Researcher: The target is a DUF4649 domain-containing protein from Enterococcus.

Target sequence: MLEIHYVKNGSKETAQYEDAKAFLASQYLEVPPFQDHYLVEEARLDGTVLELPEATIGGLFHFLTTQTK

Starting antibody Fv, numbered sequentially along each chain: VH: QVQLVQSGAEVKETGESLNISCKVSGNSFTRYSISWVRQMPGNGLEWMGRINLRKSNTNYRPSFQGHVTISADKSTSTAYLQWRSLKASDTAMYYCARGRVSYYGEDYSITPLTIWGQGTMVTVSS VL: EIVMTQSPLTLPVTPGAPASISCRSSQSQPTEGAVILLDWYLQKPGQSPQLLIYLIDLRRSGVPDRFSGSGSGTDFTLKISRVEAEDVGVYYCMQTTDLPDFGQGTRLEIK

Here is the predicted structure of the unmutated complex.
């Protein structure tokens, strides 16, 4: 379970995905549900808070795809 | 709808310079990058490097760093692959392909190459 | 930088028969928690490469469902349930870790 608390046009919202892959797949859509610049207030993967170096949707995408940290 | 149109085939001699282009036509957004991929005769695909069309920052495979220059012209939505001095081993088909822009500083991830140009054949004779 | 090894390098198939192409990554242990960025491309004779499958098993829009991807860790597979004449070409896997790395290609041929 990936849970994302984000800000869209000044409004706080939450999205959930079965896993990280499902979130990544959503960003490959012709019209993705998120813009890369949306602020991420918190992201949790299987209950663990992710420590994002860049707290944006684009930063979350990059964090989840990095093969080395 | 989005198309990548590459410049025509080139026949060159060793030591000459060359600039080939990849024009993005149709509806394009700056959240994408352009990669260059080499295919030497009879061989497979090699990713060479990419450029972010908005930021103009580049990333290279180390083996190509310093041998080629990747650049872009935002006003014409065109990416370029440039050589200052061609070698015979530069004889290859060159493709441009569209991928996702990295937002993470020095690190980057490349996502699927979803749209490809038609290719530019470069022949370098000695 | 990693080495992607494909098998077989040449795959002759009778029309209508299934085909299976293997791709193995030299990465001995994928980073825990990171999603594996593995794609499959087809280059038909005289054409540019085209994306078939991304994120291991997601088909690009318009790709027939006879194409399927699978795998985990370092071992990945592309399957074609019933090969058609239009499937002829060279299939490449590509994994992105630090940089994108293509496999050497598998040439699918109709016998």
């Amino acid at each position: 379970m990936l849970e994302i608390h984000y800000v869209k046009n000044g409004s706080k919202e939450t999205a959930q995905y079965e896993d990280a892959k499902a979130f990544l797949a959503s960003q490959y859509l012709e019209v993705p549900p998120f813009q890369d610049h949306y602020l991420v207030e918190e992201a949790r993967l299987d209950g663990t808070v992710l420590e994002l170096p860049e707290a944006t949707i684009g930063g979350l995408f990059h964090f989840l795809t990095t093969q080395t940290k | 709808q989005v198309q990548l149109v590459q410049s025509g085939a080139e026949v060159k001699e060793t030591g000459e310079s060359l600039n080939i282009s990849c024009k993005v036509s149709g509806n394009s957004f700056t959240r994408y990058s352009i990669s260059w991929v080499r295919q030497m005769p009879g061989n497979g695909l090699e990713w060479m490097g990419r450029i972010n069309l908005r930021k103009s920052n580049t990333n290279y495979r180390p083996s190509f760093q310093g041998h080629v220059t990747i650049s872009a012209d935002k006003s014409t939505s065109t990416a370029y692959l440039q050589w200052r001095s061609l070698k015979a081993s530069d004889t290859a088909m060159y493709y441009c392909a569209r991928g996702r822009v990295s937002y993470y500083g020095e690190d980057y991830s490349i996502t699927p190459l979803t749209i490809w140009g038609q290719g530019t054949m470069v022949t370098v004779s000695s | 930088e990693i080495v992607m090894t494909q098998s077989p390098l040449t795959l002759p198939v009778t029309p209508g028969a299934p085909a299976s192409i293997s791709c193995r990554s030299s990465q001995s242990q994928p980073t825990e928690g990171a999603v594996i960025l593995l794609d499959w491309y087809l280059q038909k004779p005289g054409q540019s490469p085209q994306l078939l499958i991304y994120l291991i098993d997601l088909r690009r829009s318009g790709v027939p469902d006879r194409f399927s991807g699978s795998g985990s860790g370092t071992d990945f597979t592309l399957k074609i349930s019933r090969v058609e004449a239009e499937d002829v070409g060279v299939y490449y896997c590509m994994q992105t870790t630090d940089l994108p790395d293509f496999g050497q290609g598998t040439r699918l041929e109709i016998k």

Modeller: All structures and binding effects here are computed, and none has been measured.

Researcher: Heavy Y104, in CDR-H3, lies against target E54 and H62. Does Y104R disrupt association with the target?

Modeller: Yes, predicted association is disrupted, so the parent stays. The variant has no reliable pose from which to read new contacts. Arginine might seem a natural partner for glutamate, but the site probably prefers a flat aromatic ring to a flexible, charged chain.

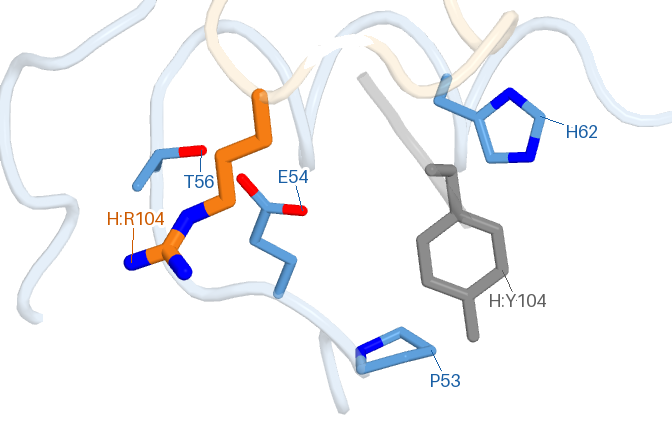
Heavy Y104R laid onto the parent's pose near target E54 and H62, with the old side chain gray, the new one orange and target residues blue. The close-ups each come from a single predicted structure, whose polar contacts are dashed; the text counts only contacts that most of the models share.

Researcher: Heavy S109 grazes target F61 and H62, and light D57, in CDR-L2, forms a salt bridge with target K21. Does heavy S109D with light D57G improve or worsen binding?

Modeller: It worsens predicted binding, and neither mutation is kept. The pose is uncertain. Glycine cannot form the salt bridge, which is a plausible cost, but the two effects cannot be separated here.

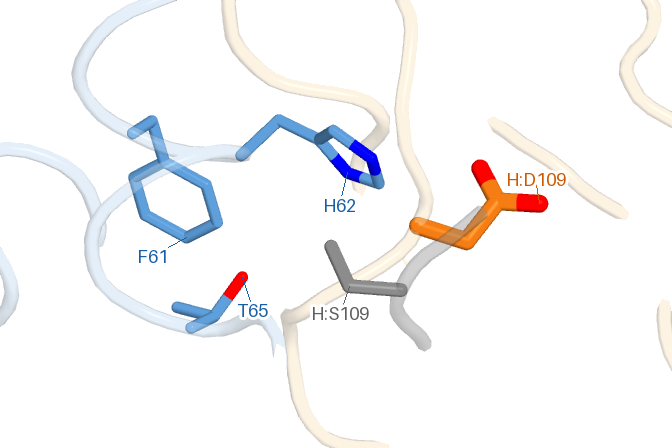
Heavy S109D laid onto the parent's pose, with target F61, H62 and T65.

Researcher: Light L55 rests against target K21, L24, A25 and Y28, with a backbone hydrogen bond to K21. Does binding survive light L55R intact when paired with heavy Y104L, which replaces the ring beside E54 and H62?

Modeller: No, it is predicted to weaken greatly, and the parent stands. No dependable pose emerges. Arginine would bring positive charge to a largely hydrophobic helix face, next to a lysine, while leucine cannot reproduce the tyrosine ring. Either could contribute.

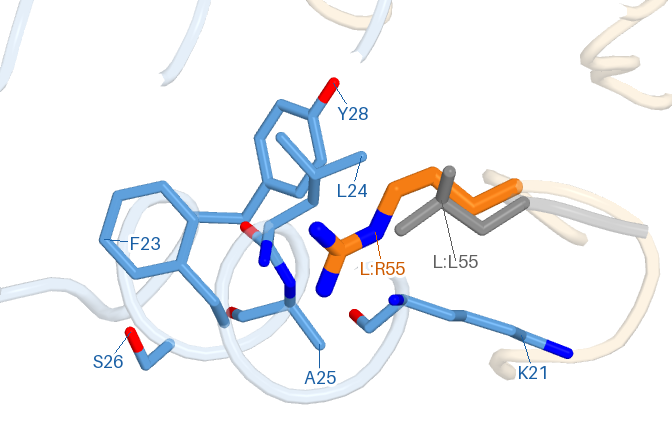
Light L55R laid onto the parent's pose, with target K21, L24, A25 and Y28.

Researcher: State whether light L55S, alone at that same helix face, is favourable or unfavourable.

Modeller: Strongly unfavourable in the prediction, so leucine stays. The complex cannot be placed with confidence. Serine is small and polar, and would leave L24, A25 and Y28 less covered. Together with the arginine variant, this suggests that the position needs hydrophobic bulk.

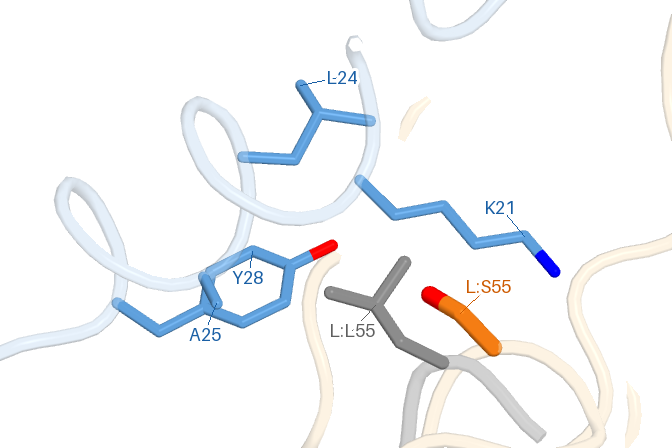
Light L55S with target K21, L24, A25 and Y28.

Researcher: Heavy P112 touches target Y28, and light L58 touches target K21. Is the variant with heavy P112I and light L58F worse at binding than the parent?

Modeller: Yes, it is predicted to be worse and is dropped. Without a trustworthy pose, contacts offer no explanation. Losing proline may loosen CDR-H3, or phenylalanine may be too bulky beside K21.

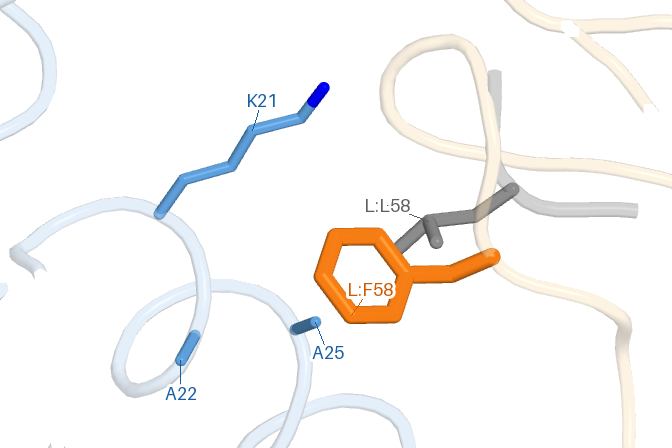
Light L58F with target K21, A22 and A25.

Researcher: In CDR-H3, heavy Y103 sits against target D36, and heavy Y108 brushes target H62. Were the binder to carry Y103I and Y108L, how would it fare?

Modeller: Likely worse than the parent, which is retained. Again the pose is unresolved. Both mutations trade an aromatic ring and hydroxyl for an aliphatic group, perhaps a poor match for these polar neighbours.

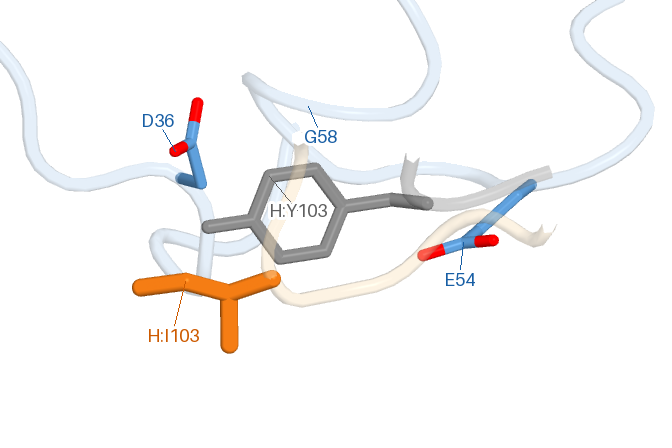
Heavy Y103I laid onto the parent's pose, with target D36, E54 and G58.

Researcher: Does heavy Y104K, replacing the tyrosine against target E54 and H62, disrupt association?

Modeller: Yes, modelled association suffers, and tyrosine stays. There is no credible pose. As with arginine, offering E54 a positive charge apparently cannot make up for the missing ring.

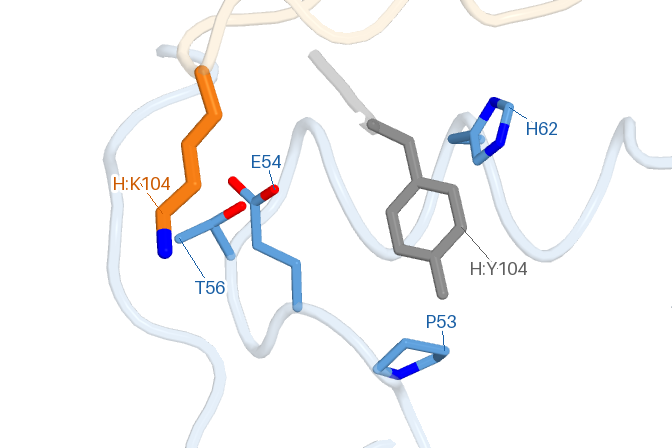
Heavy Y104K laid onto the parent's pose, with target P53, E54, T56 and H62.

Researcher: Heavy S102 has no stable contact with the target, while heavy S109 only skims F61 and H62. Can you tell me whether S102I with S109D improves or worsens binding?

Modeller: It improves predicted binding greatly, and this variant becomes the parent. I102 now meets F61, while D109 lies against F61 and H62 and hydrogen-bonds to H62. Heavy Y104 also reaches target G58, though heavy Y103 stops resting against D36. Covering an exposed phenylalanine and giving histidine a polar partner could both help, but neither mutation is isolated. The earlier loss with S109D may therefore have come from light D57G.

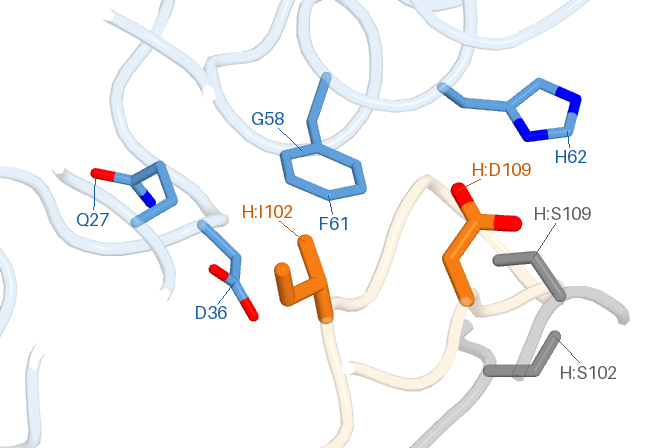
Heavy S102I and S109D, with the old binder laid onto the new pose, near target Q27, D36, F61 and H62.

Researcher: Heavy G105 is in slight contact with target E54, as is light T31, in CDR-L1, with target Q67. Does binding survive heavy G105S and light T31N intact?

Modeller: No, the prediction is that it weakens, so the parent is unchanged. Yet S105 makes a backbone hydrogen bond to E54, N31 bonds to the T66 backbone and leans on Q67, and heavy Y103 settles against D36 again. These gains do not explain the loss. One possibility is that CDR-H3 needs the backbone freedom of glycine.

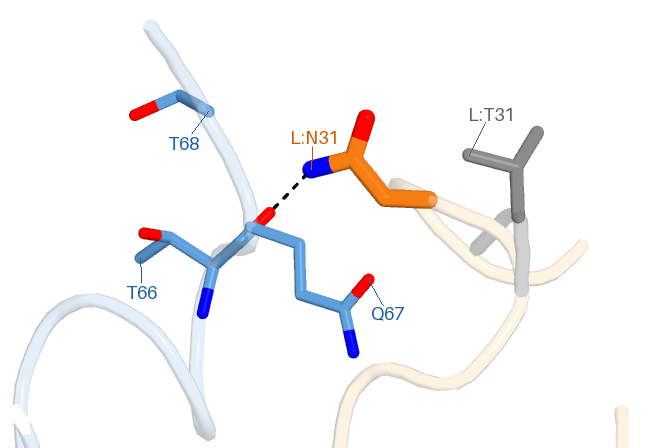
Light T31N with target T66, Q67 and T68.

Researcher: Heavy Y103 now has a backbone hydrogen bond to target D36. Heavy Y104 covers E54, G58 and H62 and hydrogen-bonds to H62. Is Y103H with Y104S favourable or unfavourable?

Modeller: Unfavourable, as computed, and both tyrosines remain. H103 keeps the backbone bond and adds contact with D36. S104 still touches G58 and H62, but loses E54 and the hydrogen bond to H62. That points to the shortened side chain at 104, in line with the other replacements there, although H103 may share the cost.

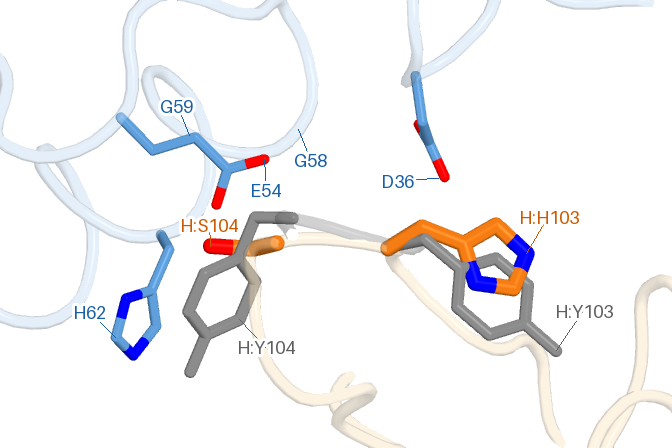
Heavy Y104S and Y103H with target D36, E54, G58 and H62.

Researcher: In CDR-L1, light T31 grazes target Q67 and light G33 grazes target L64. Is the variant with T31N and G33F worse at binding than the parent?

Modeller: No, it is predicted to be better, and it becomes the parent. F33 reaches a mostly hydrophobic patch formed by target L45, T48, L50 and F63. N31 hydrogen-bonds to the F63 backbone, and heavy R31 gains a bond to the E30 backbone. Burying a ring where glycine offered no side chain is the likeliest reason, though G33F is not tested alone.

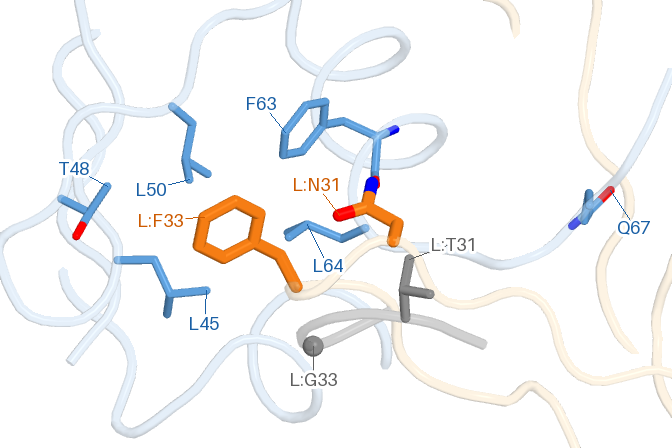
Light G33F and T31N with target L45, T48, L50 and F63.

Researcher: Light V35 touches target L24, and its backbone hydrogen-bonds to that of target L64. How would a binder carrying V35D fare against the parent?

Modeller: Likely far worse, so valine is kept. D35 holds no lasting contact, and the damage spreads: light L55 loses its contact with K21, heavy D109 with F61, and heavy R31 its bond to E30. A carboxylate is costly to bury beside leucine, and avoiding that probably shifts the binder.

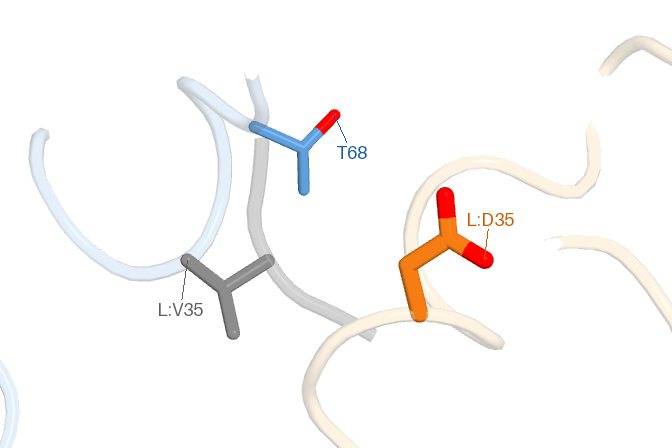
Light V35D, with the old binder laid onto the new pose, and target T68.

Researcher: Light D98, in CDR-L3, lies against target K69. Does D98Y disrupt association?

Modeller: No, predicted association is promoted, and this is the new parent. Y98 itself only brushes T68. The gains are elsewhere: heavy N59 and Y108 now meet K69, and heavy Y104 gains contact with E54. The benefit seems indirect, perhaps because the end of the target chain is free to settle against the heavy chain.

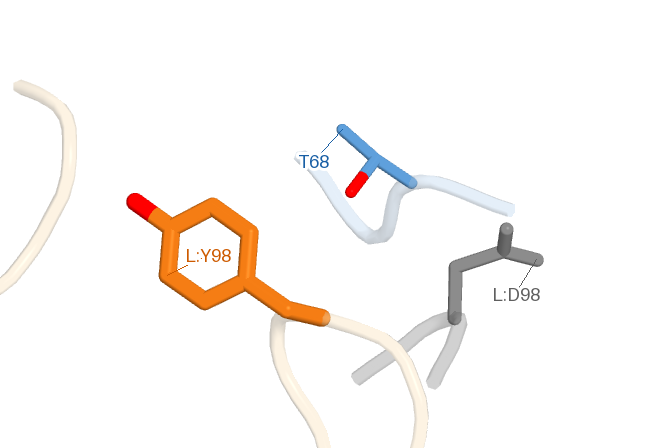
Light D98Y, with the old binder laid onto the new pose, and target T68.

Researcher: Heavy G105 still only skirts target E54. Does G105S on its own improve or worsen binding?

Modeller: It worsens predicted binding sharply, and glycine stays. S105 hydrogen-bonds to E54 through both backbone and side chain. However, heavy N59 loses contact with K69, heavy Y108 its backbone bond to K69, and heavy R98 its salt bridge with E30. Serine probably reshapes the loop, buying local bonds at the expense of distant ones. It may also account for the earlier loss alongside light T31N.

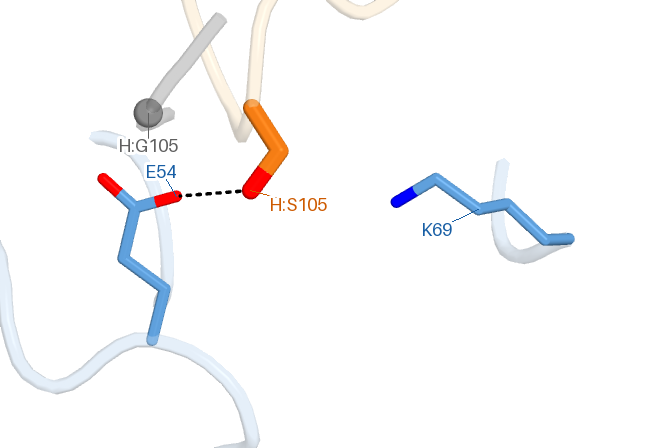
Heavy G105S with target E54 and K69.

Researcher: Heavy R100 hydrogen-bonds to the backbone of target Q27 and L29 and rests on P32. Light N31 now just grazes T66. Does binding survive heavy R100N with light N31D intact?

Modeller: No, it is expected to weaken greatly, and the parent is retained. Neither new residue keeps a consistent contact. Heavy R31 gains a salt bridge with D36, but heavy Y32 and R98 lose their bonds to E30, and heavy N59 leaves K69. Asparagine probably lacks the reach to replace arginine, though N31D may contribute.

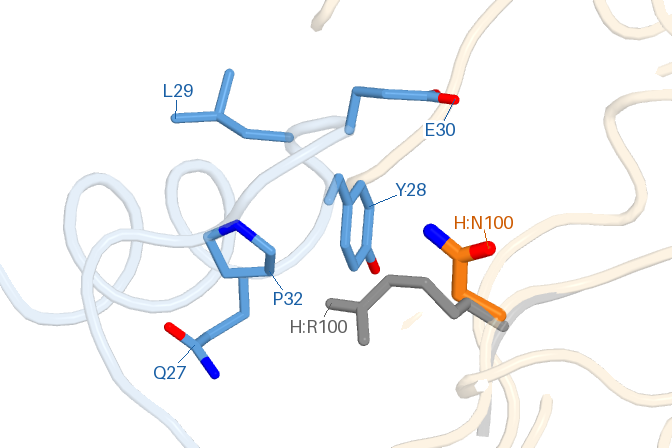
Heavy R100N with target Q27, L29, E30 and P32.

Researcher: Which design is best overall?

Modeller: The one carrying heavy S102I and S109D with light T31N, G33F and D98Y. It is predicted to bind far better than the start, with a confidently modelled interface.

Its sequence: VH: QVQLVQSGAEVKETGESLNISCKVSGNSFTRYSISWVRQMPGNGLEWMGRINLRKSNTNYRPSFQGHVTISADKSTSTAYLQWRSLKASDTAMYYCARGRVIYYGEDYDITPLTIWGQGTMVTVSS VL: EIVMTQSPLTLPVTPGAPASISCRSSQSQPNEFAVILLDWYLQKPGQSPQLLIYLIDLRRSGVPDRFSGSGSGTDFTLKISRVEAEDVGVYYCMQTTYLPDFGQGTRLEIK

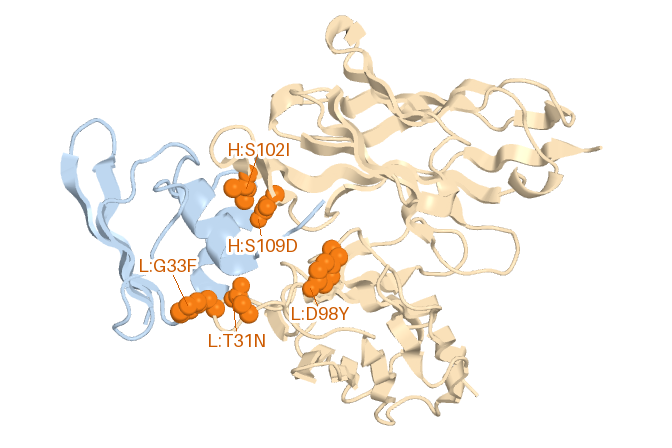
The final complex, with the target pale blue, the binder pale orange and side chains that differ from the start as orange spheres.

Researcher: What does this target want from a binder?

Modeller: The predictions favour hydrophobic cover for its helices: light V35 and L55 at L24, heavy I102 at F61, and an aromatic light F33 at L45, L50 and F63. Heavy Y104 supplies a ring and a hydrogen bond at H62, and heavy D109 bonds to H62 and T65.

Around these, they favour complementary polar groups: light D57 with K21, heavy D107 with K69, heavy R98 with E30, and the long heavy R100 reaching the Q27 and L29 backbone. Tyrosine is preferred to aspartate at light 98, apparently indirectly. The evidence for I102, D109, F33 and R100 comes only from paired mutations.

They disfavour charged or small polar residues at the hydrophobic anchors, light 35 and 55, and replacing the ring at heavy 104, even with a charge opposite to E54. Heavy 105 is best left as glycine, since extra hydrogen bonds there come with weaker predicted binding.